User: A tryptophan stands on one strand of this site, with a histidine and two aspartates in the surrounding surface. The target is an acyltransferase from Lachnospiraceae, possibly just one domain, and the binder is a nanobody.

Target sequence: MENAAYISPKCFFGSNKMHFGKGTFINYASFFDGSADIWIGGNCNIGMDCRFITGTHLIEDPSRRAGRYIAEPINIGNGCWIGAGVTILPGVTIGDGTVIGAGAVVTSNCENNSIYAGVPAKLIRRID

Starting nanobody: EVQLVESGGGLVQAGGSLRLSCVASGITIEDKIMAWYRQPPGNERDWVATIYEDESSAADSVKGRFTVSRDNAKNTLYLQMNSLEPEDTATYYCWDASNGIWGQGTLVTVSS

This is the structural model for those sequences.
């Protein structure tokens, strides 16, 4: 691959289902759950200590709330800036050019060309 | 305006094949993460397959039977579905990760 992604030390990759686009930079100590595929487009900046979680459980019987295991992929578009310490939950899609503020927990899809922040992450404003 | 229009769904016997098409307008899909999802009747939408640049992947439940591909000149995403099973019955959606855009879906019904 031309202009392959750069991956800083101490990152954990749970499987070979990680797909990073050209020019993407992944900073230290990020965790990539291997339960389903993680797609990150080109020219993204991923901050340190991020967690990409693709596996979860259905909430089931009170005797064991973590029920049937399920996995859903994560998709991050081109040109995104993911702040340090961000957690992204299974099945989340982040559109091109979106910024996620440091420490956010992204529980649902994020529109393109926008800034999201907080726990849970919410739209702060559109960029254009 | 970004639009995705799926076609190619229909009724097919178990063991059969279908090819779904998704024509995009308002964007060029060549550099986009594009995917197929499906929603079985009464259930949530499930991931089927994703393609980005020269890489693709499919869900374990369809691996080896379904293949995602694209024709950049026609700005069209494809899903080739072989060895269809009744469990594959669903509305299939084309999805553009970059813009967060879904198509309207095309229904596939697999009879035994």
């Amino acid at each position: 691959m031309e202009n392959a992604a750069y991956i800083s030390p101490k990152c954990f990759f749970g499987s070979n289902k990680m797909h990073f686009g050209k020019g993407t930079f992944i900073n230290y100590a990020s965790f990539f759950d291997g339960s389903a595929d993680i797609w990150i487009g080109g020219n993204c900046n991923i901050g340190m200590d991020c967690r990409f979680i693709t596996g979860t459980h259905l909430i089931e019987d009170p005797s064991r709330r973590a029920g049937r295991y399920i996995a859903e992929p994560i998709n991050i578009g081109n040109g995104c800036w993911i702040g340090a310490g961000v957690t992204i939950l299974p099945g989340v899609t982040i559109g091109d050019g979106t910024v996620i503020g440091a420490g956010a927990v992204v529980t649902s899809n994020c529109e393109n060309n926008s800034i999201y922040a907080g726990v849970p992450a919410k739209l702060i404003r559109r960029i254009d | 305006e970004v639009q995705l229009v799926e076609s190619g769904g229909g009724l097919v016997q178990a063991g059969g094949s279908l090819r779904l098409s998704c024509v995009a307008s308002g964007i060029t899909i060549e550099d986009k993460i594009m995917a197929w999802y499906r929603q079985p009747p009464g259930n949530e939408r499930d991931w089927v397959a994703t393609i980005y640049e020269d890489e693709s992947s499919a869900a374990d439940s369809v691996k080896g039977r379904f293949t995602v591909s694209r024709d950049n000149a026609k700005n069209t995403l494809y899903l080739q579905m072989n060895s269809l099973e009744p469990e594959d019955t669903a509305t299939y959606y084309c999805w553009d990760a970059s813009n967060g855009i879904w198509g309207q879906g095309t229904l596939v019904t697999v009879s035994s």

How do they meet?

Advisor: The tryptophan is target W39, and binder I33, T50, Y52, E55 and S57 gather around it. The binder's CDR3 loop reaches target N75, T93, D96 and N112. Numbering is sequential along each chain, not by an antibody scheme. Every structure and outcome here is computed, and none is measured.

User: What does S56→R do in the binder's CDR2?

Advisor: Predicted affinity increases, so this becomes the working design. Serine and arginine both only graze target W39. Binder E55 gains packing against target H19, so the benefit may be indirect.

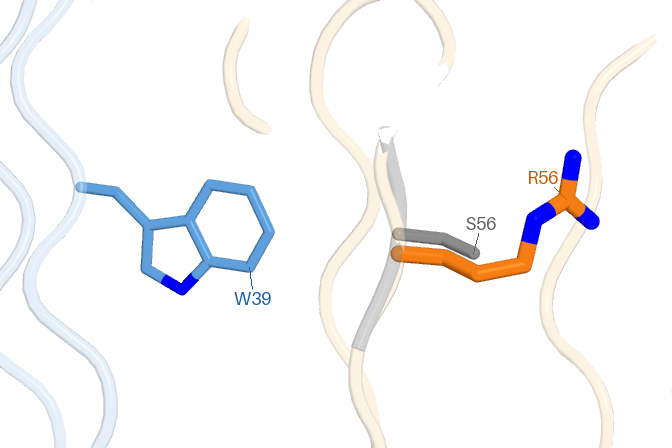
S56→R beside target W39, with the old side chain gray, the new one orange and target residues blue. The close-ups each come from a single predicted structure, whose polar contacts are dashed; the text follows the consensus of the predictions, so the two can differ.

User: And S98→T in CDR3?

Advisor: It is a poorer predicted binder and is set aside. Serine packs against target D96 and hydrogen-bonds to it twice, once backbone to backbone. The threonine variant cannot be placed reliably; its extra methyl may crowd that close fit.

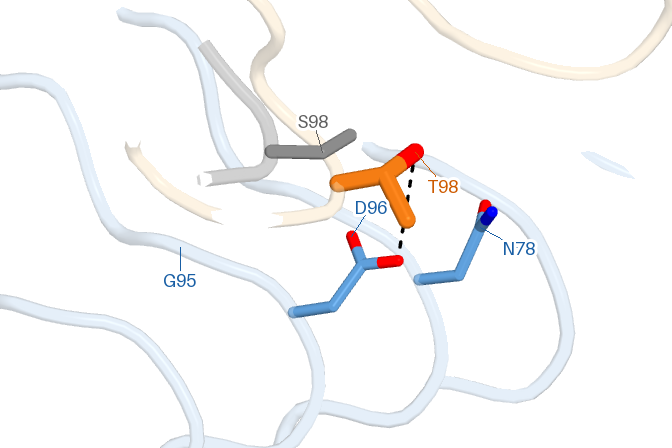
S98→T with target N78, G95 and D96.

User: What about S57→D in CDR2?

Advisor: It is predicted to bind far worse, so serine stays, with its hydrogen bond to target D37. The variant's position is uncertain, but two neighboring carboxylates would be expected to repel.

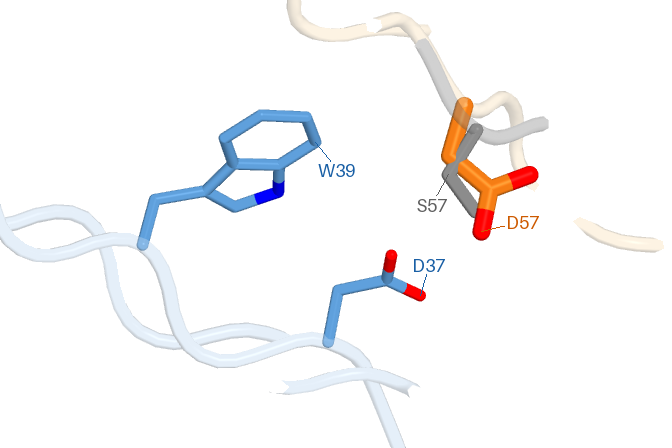
S57→D with target D37 and W39.

User: How does Y52→L fare in the same loop?

Advisor: It is a far better predicted binder and is carried forward. Leucine keeps tyrosine's packing on target W39 and G41, giving up the G21 contact and a hydrogen bond to the G42 backbone. Binder E53 now lies against target G21 and K22, bonding to the K22 backbone, while binder I33, W47 and E55 lose some packing. The smaller side chain probably lets the loop settle differently.

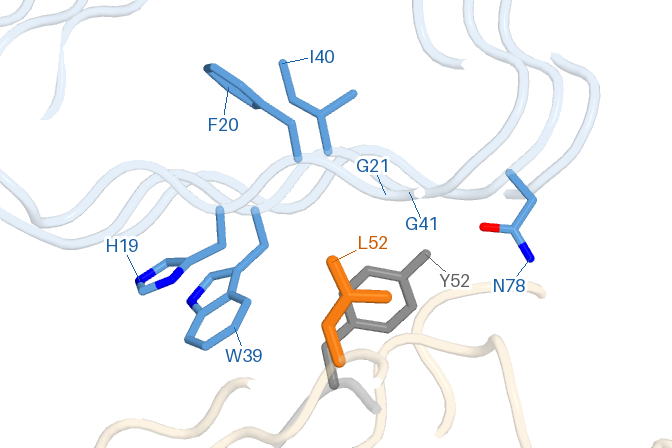
Y52→L among target residues including G21, W39 and G41.

User: Next is E55→G, also in CDR2.

Advisor: Predicted affinity decreases sharply, and glutamate stays. It packs on target H19 and hydrogen-bonds to it. Glycine has no side chain for either role and may loosen the loop, though no dependable structure shows this.

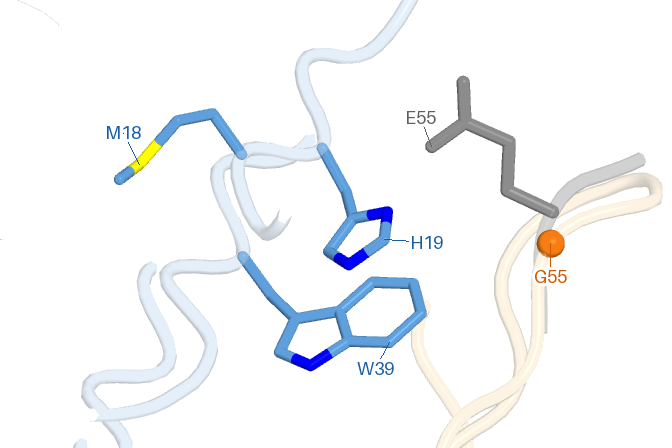
E55→G with target M18, H19 and W39.

User: What does S57→D do now that L52 is present?

Advisor: It is again far inferior by the score and is dropped. Aspartate packs on target W39 and D37, but serine's hydrogen bond to D37 gives way to two negative charges close together, which supports the repulsion idea. Binder W47 gains target P73, and binder E53 loses target G21.

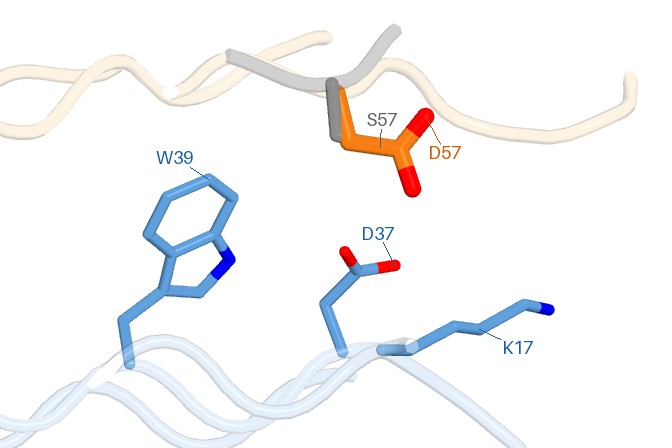
S57→D with target K17, D37 and W39.

User: And T50→I + N99→Q, in CDR2 and CDR3?

Advisor: The pair is predicted to destabilize the complex greatly, so neither is kept. T50 rests on target W39, and N99 hydrogen-bonds to target N112. With the variant's placement unresolved and two changes at once, neither can be singled out.

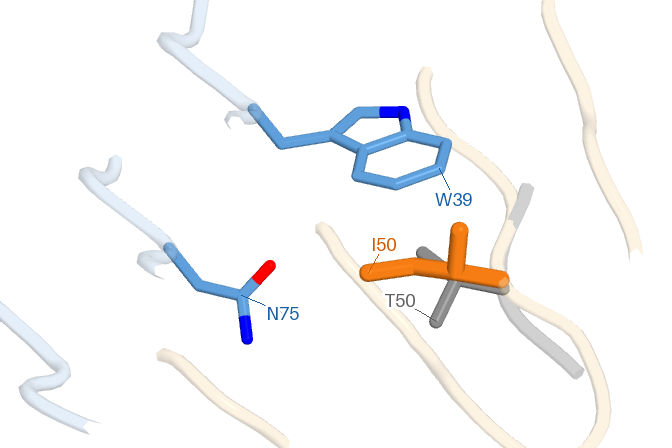
T50→I with target W39 and N75.

User: What happens with D31→L in CDR1?

Advisor: It is a much poorer predicted binder, so aspartate remains. Both residues bond to target N78 through their backbone. Only binder E53's packing on target G21 disappears, which hardly explains so large a drop.

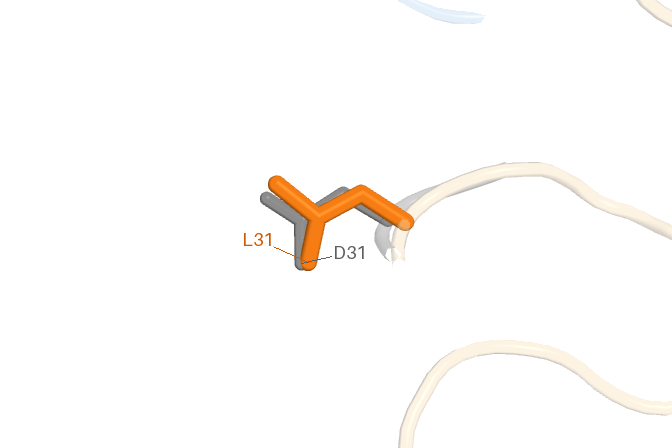
D31→L, with no target residue near enough to be drawn.

User: How about I33→F in that loop?

Advisor: Predicted affinity decreases steeply, and isoleucine is retained. It packs against target W39. The phenylalanine variant has no trustworthy fit, perhaps because a rigid ring is too bulky here.

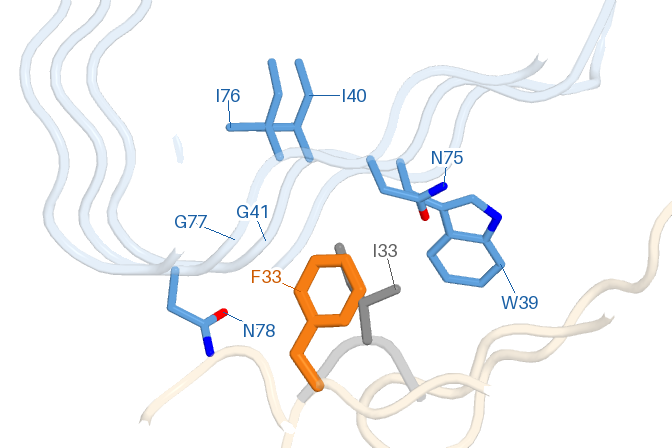
I33→F among target residues including W39, N75 and N78.

User: And I33→Q + A97→H, in CDR1 and CDR3?

Advisor: This is predicted to bind far worse and is discarded; how it would sit is unclear. Glutamine replaces a nonpolar partner of target W39 with a polar one. Histidine adds bulk where alanine just brushes target N75, T93 and G95. Either could be responsible.

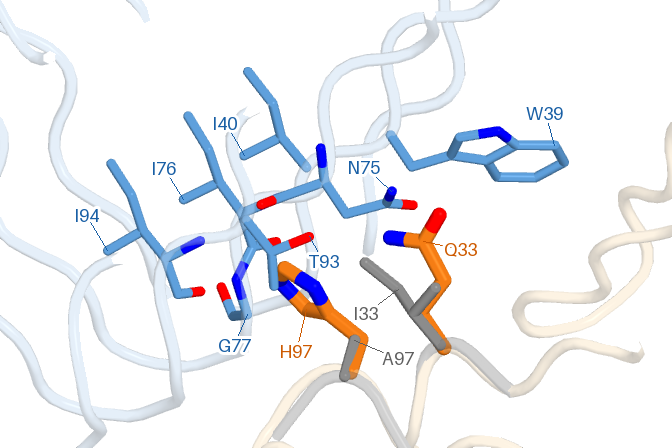
I33→Q + A97→H laid onto the earlier design's pose, near target W39, N75 and T93.

User: What does S98→A do?

Advisor: The variant is far inferior by the score, so serine stays. Alanine lacks the hydroxyl that can bond to target D96, and no reliable complex emerges. Together with threonine, this suggests the position needs both a hydroxyl and a small size.

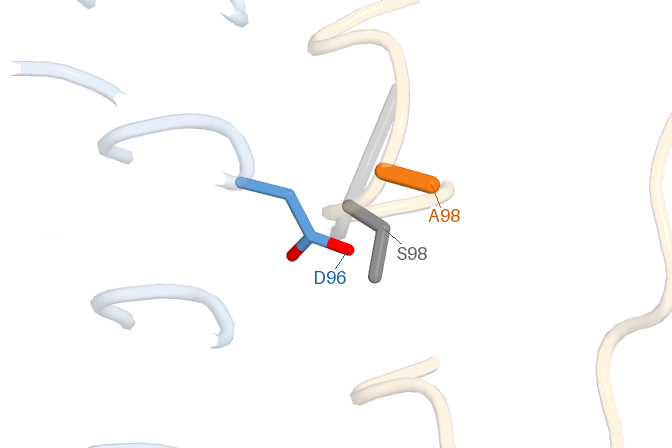
S98→A beside target D96.

User: Next comes L52→A + N99→Y.

Advisor: Predicted affinity decreases greatly, and both are rejected. Alanine would offer less surface to target W39 and G41, and tyrosine could disrupt asparagine's bond to target N112. The modelled arrangement is too uncertain to separate these effects.

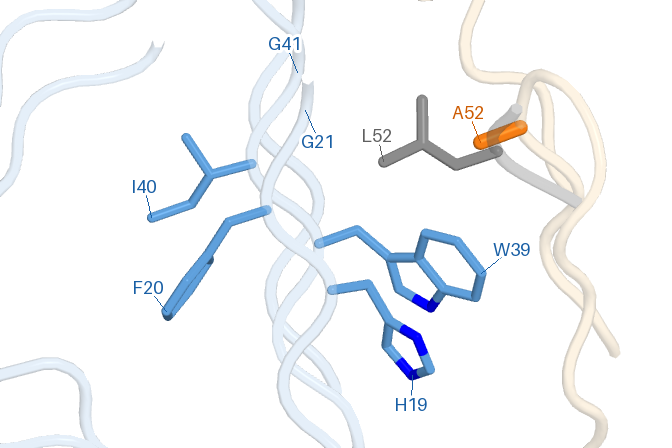
L52→A among target residues including F20, W39 and G41.

User: And L52→P by itself?

Advisor: It is a far poorer predicted binder, so leucine stays on target W39 and G41. Proline has less reach and constrains the backbone, possibly distorting CDR2, but the variant cannot be positioned with confidence.

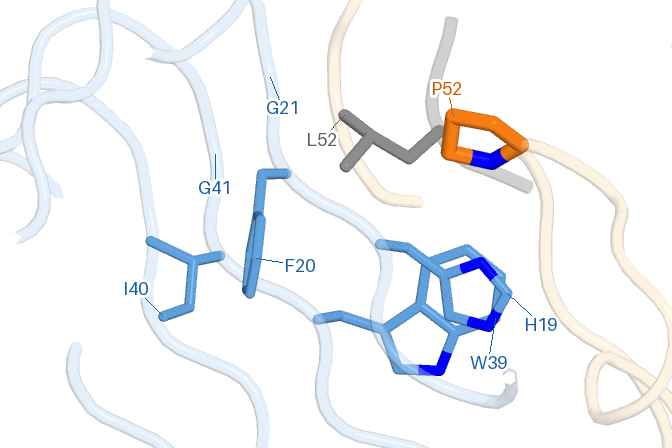
L52→P laid onto the earlier design's pose, near target W39 and G41.

User: What about G100→L in CDR3?

Advisor: It is predicted to stabilize the complex greatly and joins the working design. Glycine has no lasting contact, whereas leucine packs on target T93, N109, C110 and E111, apparently covering unused surface. Binder I33 and A97 gain target N75 as binder W95 loses it, and binder W47 picks up target P73.

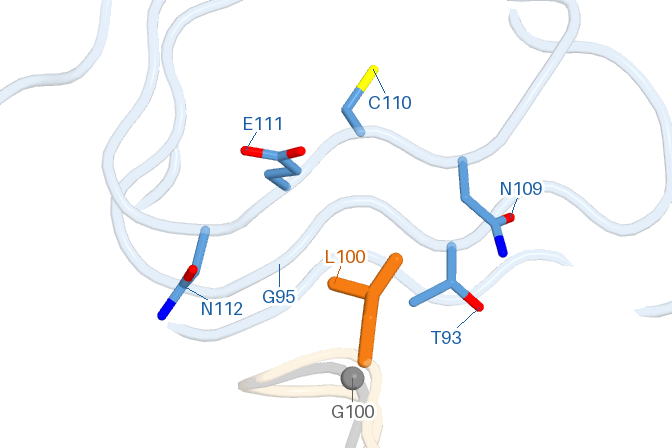
G100→L with target residues including T93, N109, C110 and E111.

User: How does I51→V + E55→Q fare in CDR2?

Advisor: The pair is superior by the score, and both are carried forward. Position 51 only skims target W39 either way. Glutamine trades glutamate's hydrogen bond to target H19 for packing on H19 and a bond to the target F20 backbone. Its amide can donate a hydrogen bond, unlike a carboxylate, but this step does not isolate either substitution.

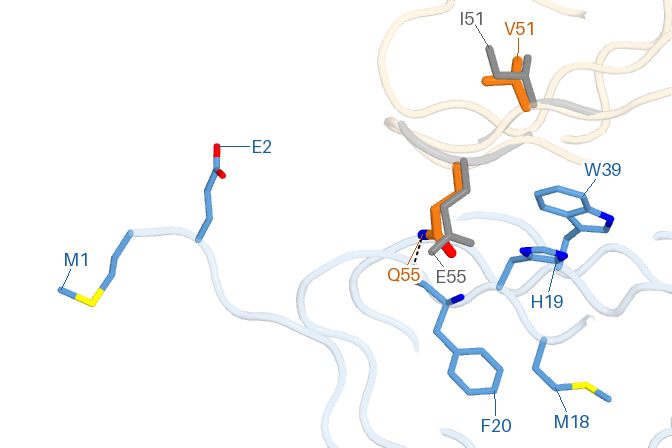
I51→V + E55→Q with target residues including H19, F20 and W39.

User: What does L52→P do in this setting?

Advisor: Once more it is predicted to bind far worse, and is not adopted. Leucine now covers target F20 as well as W39 and G41. Proline again leaves the placement in doubt, consistent with lost packing or a strained loop.

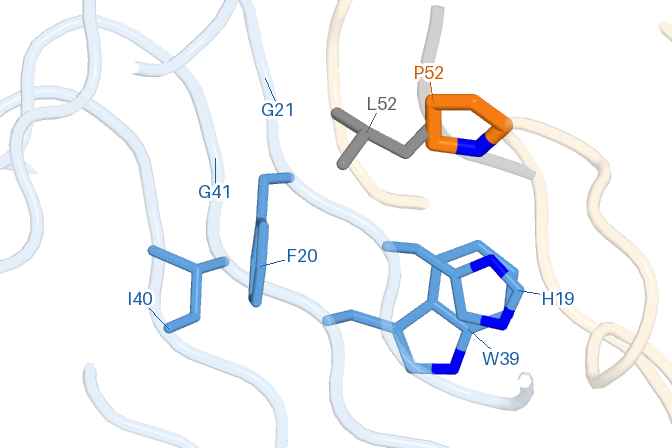
L52→P laid onto the earlier design's pose, near target F20, W39 and G41.

User: And K32→Y in CDR1?

Advisor: Predicted affinity decreases sharply, so lysine stays. It forms a salt bridge with target D96, while uncharged tyrosine makes only glancing contact with D96 and N78. Binder I33 also loses target W39 and N75. New packing by binder W47 on target W39 and binder L52 on target H19 apparently cannot compensate.

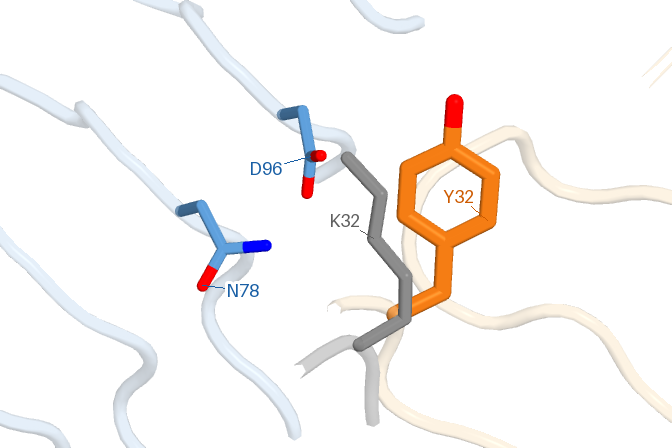
K32→Y with target N78 and D96.

User: What does T50→I do alone?

Advisor: It is a poorer predicted binder, so threonine remains. Isoleucine keeps target W39 and adds P73, but binder W47 loses target D37 and binder A97 loses target N75. The larger side chain may nudge its neighbors away.

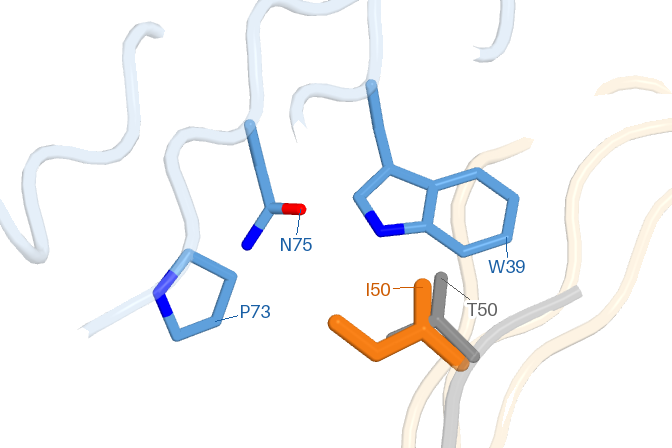
T50→I with target W39, P73 and N75.

User: And S57→N?

Advisor: Predicted affinity is essentially unchanged, and serine stays. Asparagine preserves the hydrogen bond to target D37 and the packing on W39. It adds packing on D37, and binder L52 gains target H19. Since asparagine is about aspartate's size, charge probably explains the S57→D results.

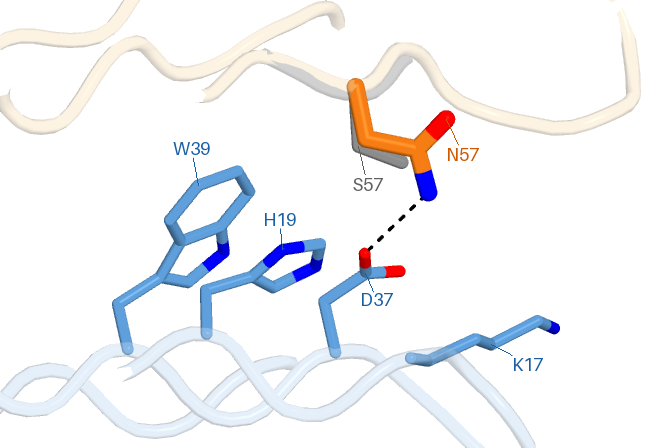
S57→N with target K17, H19, D37 and W39.

User: Which design is best overall?

Advisor: The one carrying I51→V + Y52→L + E55→Q + S56→R + G100→L. It is a far better predicted binder than the start, with a confidently modelled interface.

Final nanobody: EVQLVESGGGLVQAGGSLRLSCVASGITIEDKIMAWYRQPPGNERDWVATVLEDQRSAADSVKGRFTVSRDNAKNTLYLQMNSLEPEDTATYYCWDASNLIWGQGTLVTVSS

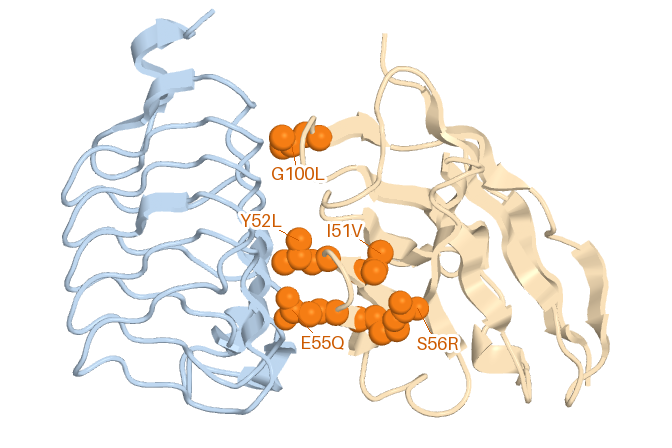
The final complex, target pale blue and binder pale orange, with side chains that differ from the start as orange spheres.

User: What does this target want from a binder?

Advisor: The predictions favor moderately sized side chains around target W39: isoleucine at binder 33, threonine at 50 and leucine at 52. Leucine at binder 100 covers the patch around target T93 and C110.

Polar partners surround this packing. Target D96 favors lysine at binder 32 and serine at 98, and target D37 a neutral hydrogen-bond donor, serine or asparagine, at 57. Target H19 and F20 suit a long polar side chain at binder 55. The predictions also favor arginine at binder 56 and aspartate at 31, for less clear reasons.

They disfavor negative charge at binder 57, extra bulk at 33, 50 or 98, proline at 52, glycine at 55, and losing the charge at 32 or the hydroxyl at 98.